Target, an EscE/YscE/SsaE family type III secretion system needle protein co-chaperone from Pseudomonadaceae: MSTDEIRELLLDLQNLATQTEQAEQAILRKAQECLNQLPETPSSETERRLLRGVIYRAEAALGLKSQID

Starting minibinder, 87 residues: SRREAARLKLEMARKIEEGDAPEEEILSLLDKAYEIMRKEVPEEDKELLKDAYRVLRRAIIEWKRGKGGTKEEVLFFLAVFFHFGLS

Co-folded model of the target and the binder:
Amino acid sequence: MSTDEIRELLLDLQNLATQTEQAEQAILRKAQECLNQLPETPSSETERRLLRGVIYRAEAALGLKSQID
Amino acid sequence: SRREAARLKLEMARKIEEGDAPEEEILSLLDKAYEIMRKEVPEEDKELLKDAYRVLRRAIIEWKRGKGGTKEEVLFFLAVFFHFGLS
Repeated sequence: MSTDEIRELLLDLQNLATQTEQAEQAILRKAQECLNQLPETPSSETERRLLRGVIYRAEAALGLKSQID
Repeated sequence: SRREAARLKLEMARKIEEGDAPEEEILSLLDKAYEIMRKEVPEEDKELLKDAYRVLRRAIIEWKRGKGGTKEEVLFFLAVFFHFGLS
């Protein structure tokens, strides 16, 4: 593998990591917005549970929480 | 397989964006994708995937039946659902 091929691979991996972080940030923001708009009623329980799980996973992926379970 | 689930995501996204596919066609694609992904995600993610499936399925039904759902909400929950299976 040439030096140019190695550099191209490293740039591709960096771009993928950046895209993943941006996706997690977008998911986090939208999930928080949706959760804030939902009434705290039994009819929304599944949605609220899903959104809390999504937020937890996105924050963990972004390094915004210690991974204390 | 993961490749088949990715194809299902793209097909569902296209049909939702276009807006003219029957409810049953979209739900059939979702159910097929769920069966693939529930076998492949780690055990600790299975309950979250199940919740994501239930929420997305209801969002599609409510959107197609005019019960206050929006295409944008459906597309968001589609992204959430496949995020856990195609990571």

The site on the target is helical. Leu50 lies at its centre, near the nonpolar Leu51 and Val54, with Ile27, Ala31 and Cys34 alongside and the charged Glu24, Lys30, Glu47, Arg49 and Arg57 around them. The binder faces it with helices 3 and 4.

All structures and binding effects here come from computation, not measurement. Each variant is built from, and compared with, the best design so far, called the baseline.

## Variant 1: V55R and H83Y

Binder Val55, on helix 3, rests against target Thr46, Glu47 and Leu50, while His83, on helix 4, hydrogen-bonds to target Glu24 and touches Ile27. The predicted outcome of replacing both is a loss of affinity.

No reliable bound structure emerges. Arginine may be too large and polar for the valine's place, but either mutation could be responsible.

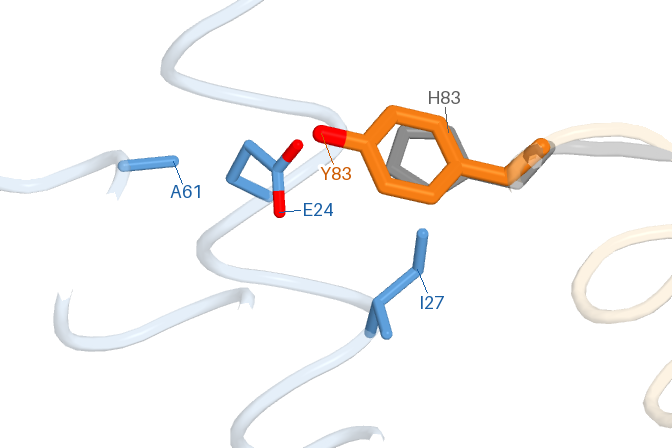
H83Y overlaid on the baseline's pose near target Glu24, Ile27 and Ala61, with the old side chain gray, the new one orange and target residues blue. Only one of the repeated predictions is pictured each time, with dashes for its possible hydrogen bonds; the text counts only contacts that most of the models share.

## Variant 2: R54E and F77A

On binder helix 3, Arg54 sits near the similarly charged target Arg49; on helix 4, Phe77 touches target Leu50. With both changed, modelled binding declines.

The binder cannot be placed with confidence. Reversing the charge should ease repulsion, so losing the aromatic ring is the likelier cause.

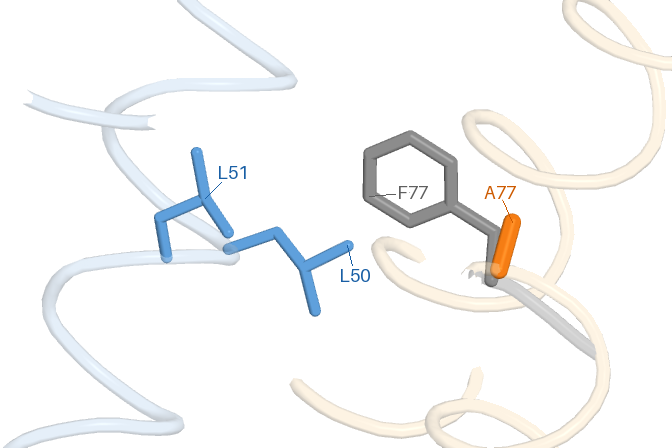
F77A overlaid on the baseline's pose, with target Leu50 and Leu51.

## Variant 3: D45Y and F77G

Binder Asp45, on helix 3, forms a salt bridge with target Arg57, and Phe77 lies against target Leu50. Introduced together, these mutations are predicted to impair binding.

The complex is again uncertain. Tyrosine cannot form the salt bridge, and glycine both removes the ring and tends to destabilize helices, so either could contribute.

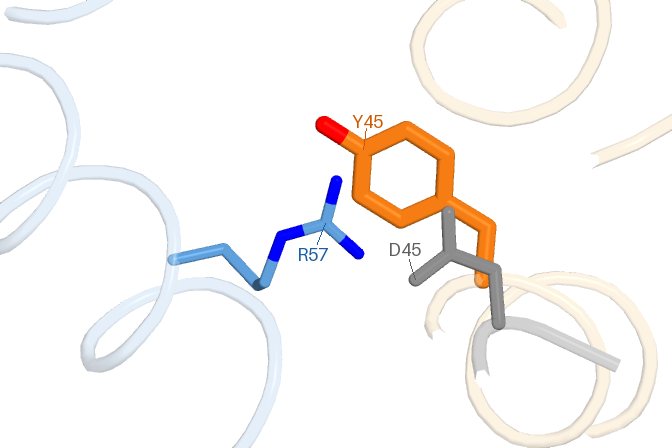
D45Y overlaid on the baseline's pose, with target Arg57.

## Variant 4: R58K

Arg58, on binder helix 3, pairs with target Glu47. The lysine variant is expected to bind about as tightly as the baseline, which stays.

Keeping the positive charge may suffice, though the structure is too uncertain to show whether the bridge survives.

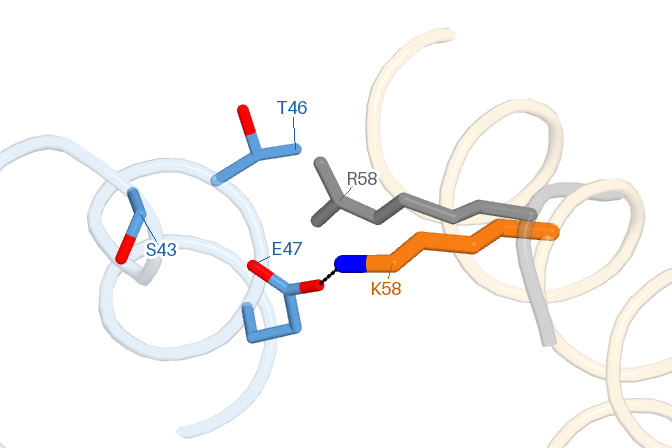
R58K with target Ser43, Thr46 and Glu47.

## Variant 5: G69R

Gly69, in a binder loop, has no lasting contact with the target. Of the baseline and this variant, the better predicted binder is the variant, by far. G69R is carried forward.

Arg69 forms a salt bridge with target Glu47, which binder Phe77 now also touches. The long, positive side chain probably helps by reaching an acidic partner from a previously idle position.

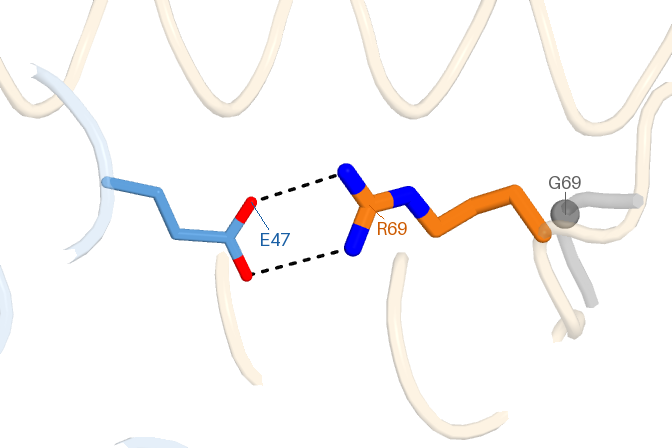
G69R with target Glu47.

## Variant 6: R54E and F77Y

Binder Arg54 is still close to target Arg49, and Phe77 lies against target Glu47 and Leu50. The prediction for this pair is a gain of affinity, and both mutations join the baseline.

Tyr77 keeps the ring's contacts, reaches target Leu51 and hydrogen-bonds to target Glu47. Glu54 only grazes target Thr46, but removes the meeting of like charges. Either may help; the contrast with variant 2, which also has R54E, suggests that position 77 matters.

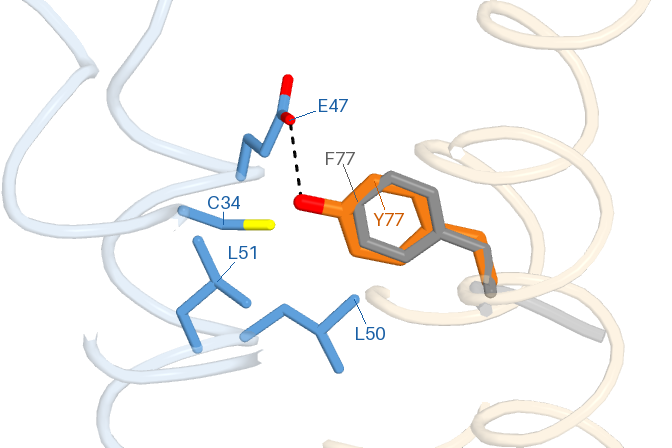
F77Y with target Cys34, Glu47, Leu50 and Leu51.

## Variant 7: Y77L

Binder Tyr77 offers its hydroxyl to target Glu47 and its ring to Glu47, Leu50 and Leu51. Introducing leucine weakens computed binding, so tyrosine stays.

Leu77 merely brushes target Leu50. Hydrophobic character alone seems insufficient without tyrosine's reach and hydrogen bond.

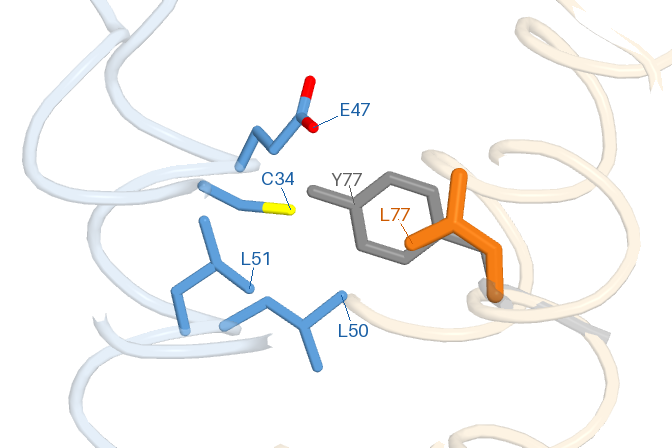
Y77L with target Cys34, Glu47, Leu50 and Leu51.

## Variant 8: R7K and A52S

Arg7, on binder helix 1, makes no consistent target contact, while Ala52, on helix 3, touches target Leu50. Changing both leaves predicted binding about the same, and neither is kept.

Lys7 remains outside the interface, and Ser52 still meets target Leu50, presumably because serine is nearly as small as alanine.

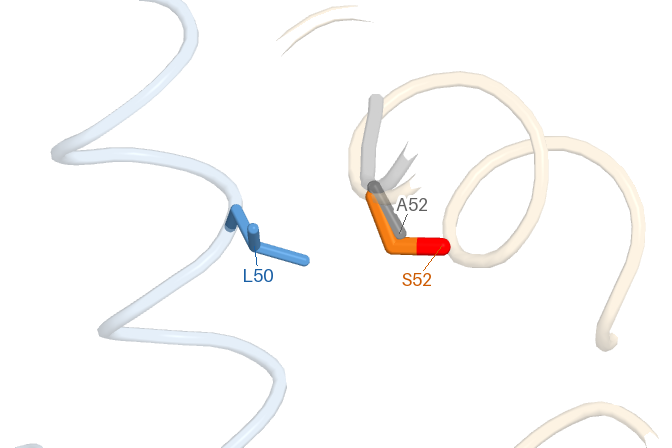
A52S with target Leu50.

## Variant 9: D51V

Asp51, on binder helix 3, contacts target Thr46 and Leu50 and forms a salt bridge with Arg49. The valine variant is expected to bind more loosely than the baseline.

Val51 retains only the Leu50 contact. The binder's own Glu47 now pairs with target Arg49, but apparently does not make up for the aspartate.

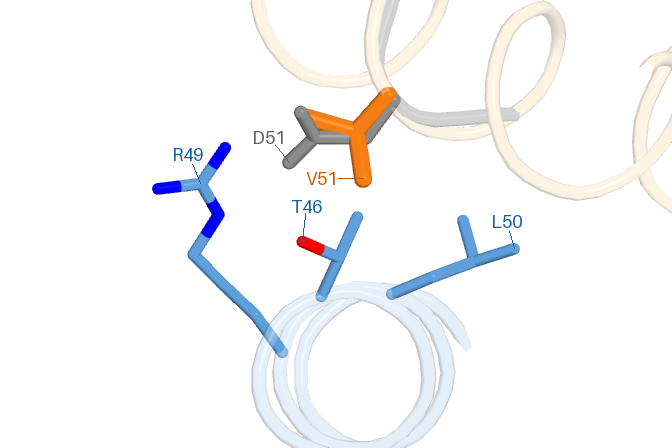
D51V with target Thr46, Arg49 and Leu50, the old binder overlaid on the new pose.

## Variant 10: A52F

Binder Ala52 holds its methyl group against target Leu50. Between the baseline and the phenylalanine variant, the baseline is predicted to bind far better.

No dependable complex results. Since serine is tolerated here, the likely problem is a ring too bulky for the gap.

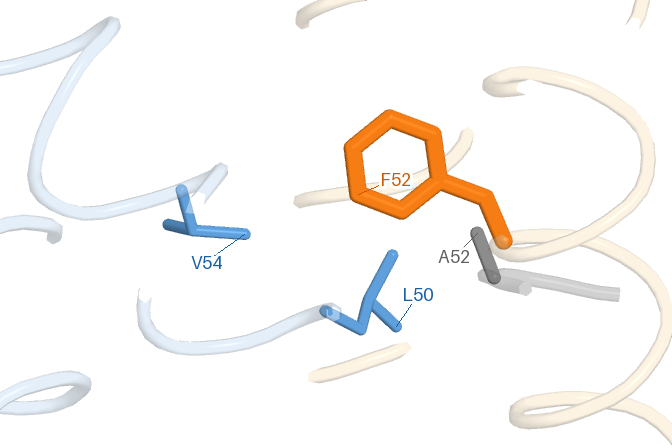
A52F with target Leu50 and Val54.

## Variant 11: D51F and F76W

Binder Asp51 bridges to target Arg49, and Phe76, on helix 4, nestles against target Lys30, Ala31, Cys34 and Leu51. The predicted outcome is a large loss of affinity.

The binder shifts. Phe51 touches target Thr46, Arg49 and Leu50 without a salt bridge, and Trp76 keeps only Leu51. New contacts form elsewhere, but binder Leu48 and Ala52 leave target Leu50, and Val55 leaves target Glu47. One or both larger rings probably disrupt the fit.

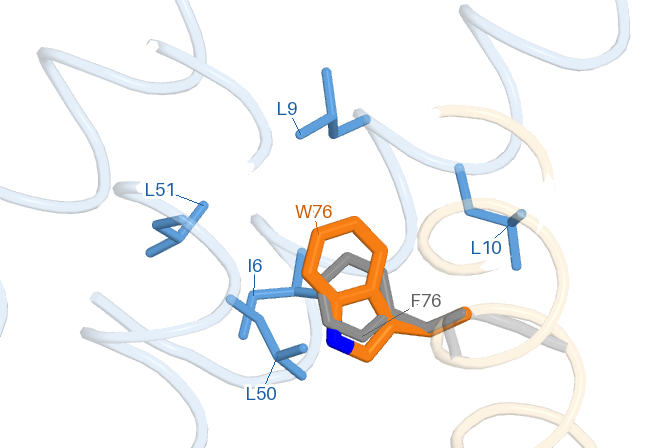
F76W with target Ile6, Leu9, Leu10, Leu50 and Leu51, the old binder overlaid on the new pose.

## Variant 12: D51I and R58K

Binder Asp51 pairs with target Arg49, whereas Arg58 by now only skims target Ser43. With both replaced, modelled binding declines.

Ile51 touches only target Leu50, and binder Glu47 again takes up Arg49. Lys58 skims Ser43 as arginine does. Because R58K alone is neutral in an earlier baseline, losing the aspartate is the likelier cause.

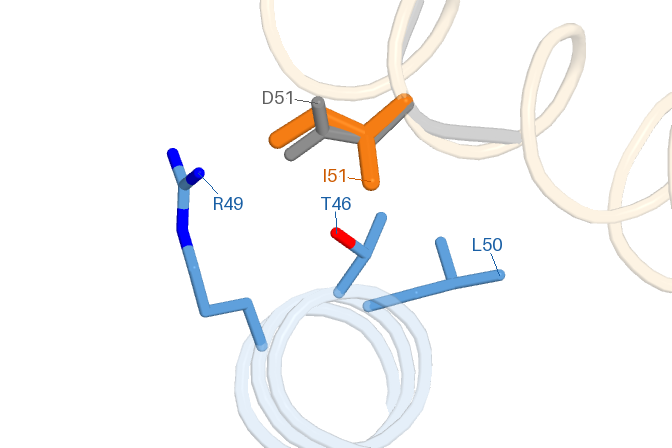
D51I with target Thr46, Arg49 and Leu50, the old binder overlaid on the new pose.

## Variant 13: E54M and F84I

Binder Glu54 grazes target Thr46, and Phe84, on helix 4, leans on target Val54 and Arg57. Together, these mutations improve predicted binding, and both are carried forward.

Met54 has no persistent target contact, and Ile84 lightly touches target Leu50, Val54 and Arg57. Binder Ser87 gains a hydrogen bond to target Arg57, while Val80 loses contact with target Val54. The new bond may help, but the contacts do not clearly explain the gain or single out either mutation.

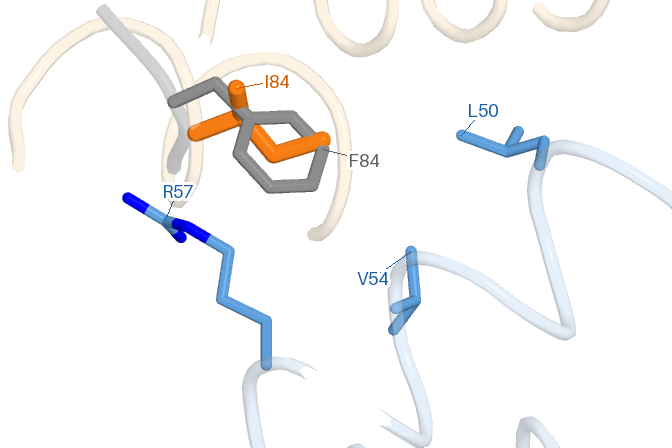
F84I with target Leu50, Val54 and Arg57.

## Variant 14: V55A and F76V

Binder Val55 covers target Thr46, Glu47 and Leu50, and Phe76 covers target Lys30, Ala31 and Cys34. This variant is expected to bind far more loosely than the baseline.

Its placement on the target is unresolved. Both side chains shrink, plausibly leaving gaps at one or both patches.

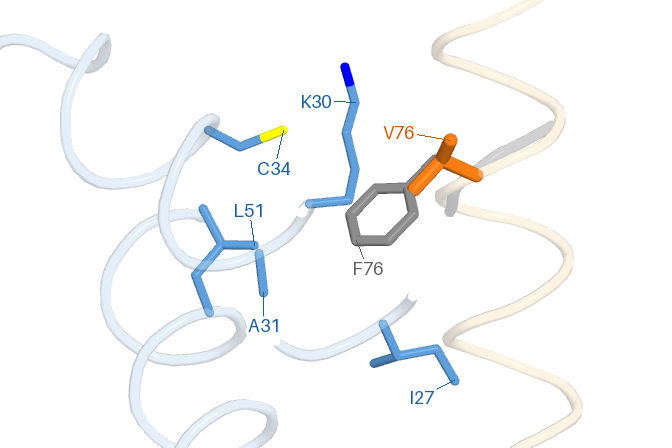
F76V overlaid on the baseline's pose, with target Ile27, Lys30, Ala31, Cys34 and Leu51.

## Variant 15: L48N and R69K

Leu48, on binder helix 3, sits against target Leu50 and Gly53, and Arg69 pairs with target Glu47. Of the two designs, the baseline is much the better predicted binder.

Lys69 preserves the salt bridge, but Asn48 hardly reaches target Leu50. Binder Asp51, His83 and Ser87 lose target Leu50, Ile27 and Arg57 respectively, although Val80 regains target Val54. Placing polar asparagine on a nonpolar patch seems the likelier cause, but neither mutation is tested alone.

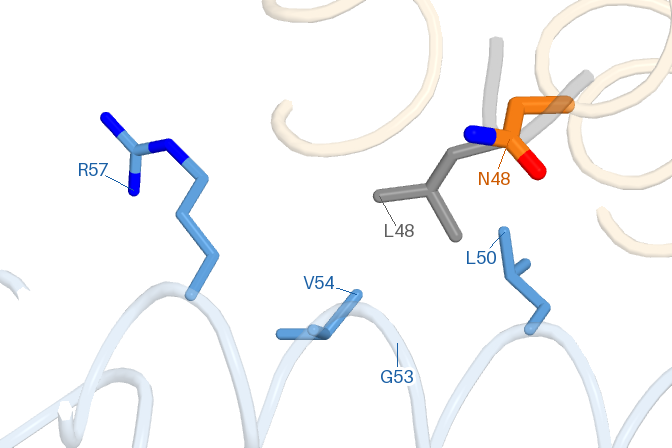
L48N with target Leu50, Gly53, Val54 and Arg57.

## Variant 16: V55M and F76Y

Binder Val55 meets target Thr46, Glu47 and Leu50, while Phe76 meets target Lys30, Ala31 and Cys34. The computed outcome is a large loss of affinity.

Met55 loses Thr46. Tyr76 hydrogen-bonds to the target backbone at Ile27 and Ala31, but packs only against Lys30. Binder Leu48 gains target Arg57, yet both it and Val80 leave target Leu50, and Asp51 leaves target Thr46. The added bulk may cost more in packing than the hydrogen bonds repay.

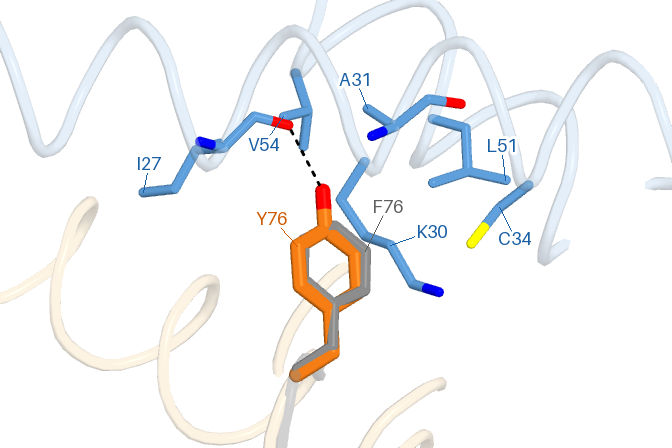
F76Y with target Ile27, Lys30, Ala31, Cys34, Leu51 and Val54.

## What the predictions favor

The best design is variant 13, which carries R54M, G69R, F77Y and F84I: SRREAARLKLEMARKIEEGDAPEEEILSLLDKAYEIMRKEVPEEDKELLKDAYMVLRRAIIEWKRGKGRTKEEVLFYLAVFFHIGLS

It is predicted to bind far better than the start, with a confidently modelled interface.

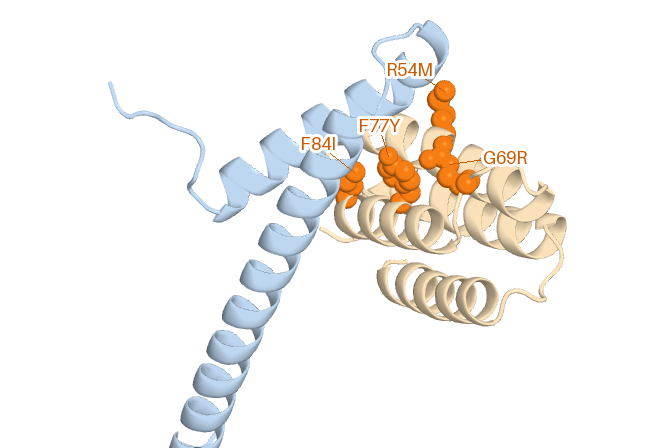
The final complex, with the target pale blue, the binder pale orange and side chains that differ from the start as orange spheres.

The predictions favor a snug nonpolar surface around target Leu50, supplied by binder Leu48, Val55, Tyr77, Val80 and a small residue at 52, with Phe76 covering target Lys30, Ala31 and Cys34. Around this core they favor complementary polar groups: binder Arg69 and the Tyr77 hydroxyl for target Glu47, and Asp51 for target Arg49. Binder His83 and Ser87 add hydrogen bonds to target Glu24 and Arg57, though their separate worth is untested, and Met54 and Ile84 are supported only as a pair.

In the binder, the predictions argue against a bulky ring at 52, a nonpolar residue at 51 and losing the ring at 77. Less certainly, since the evidence comes from paired mutations, they also disfavor a polar residue at 48 and resizing Val55 or Phe76 in either direction.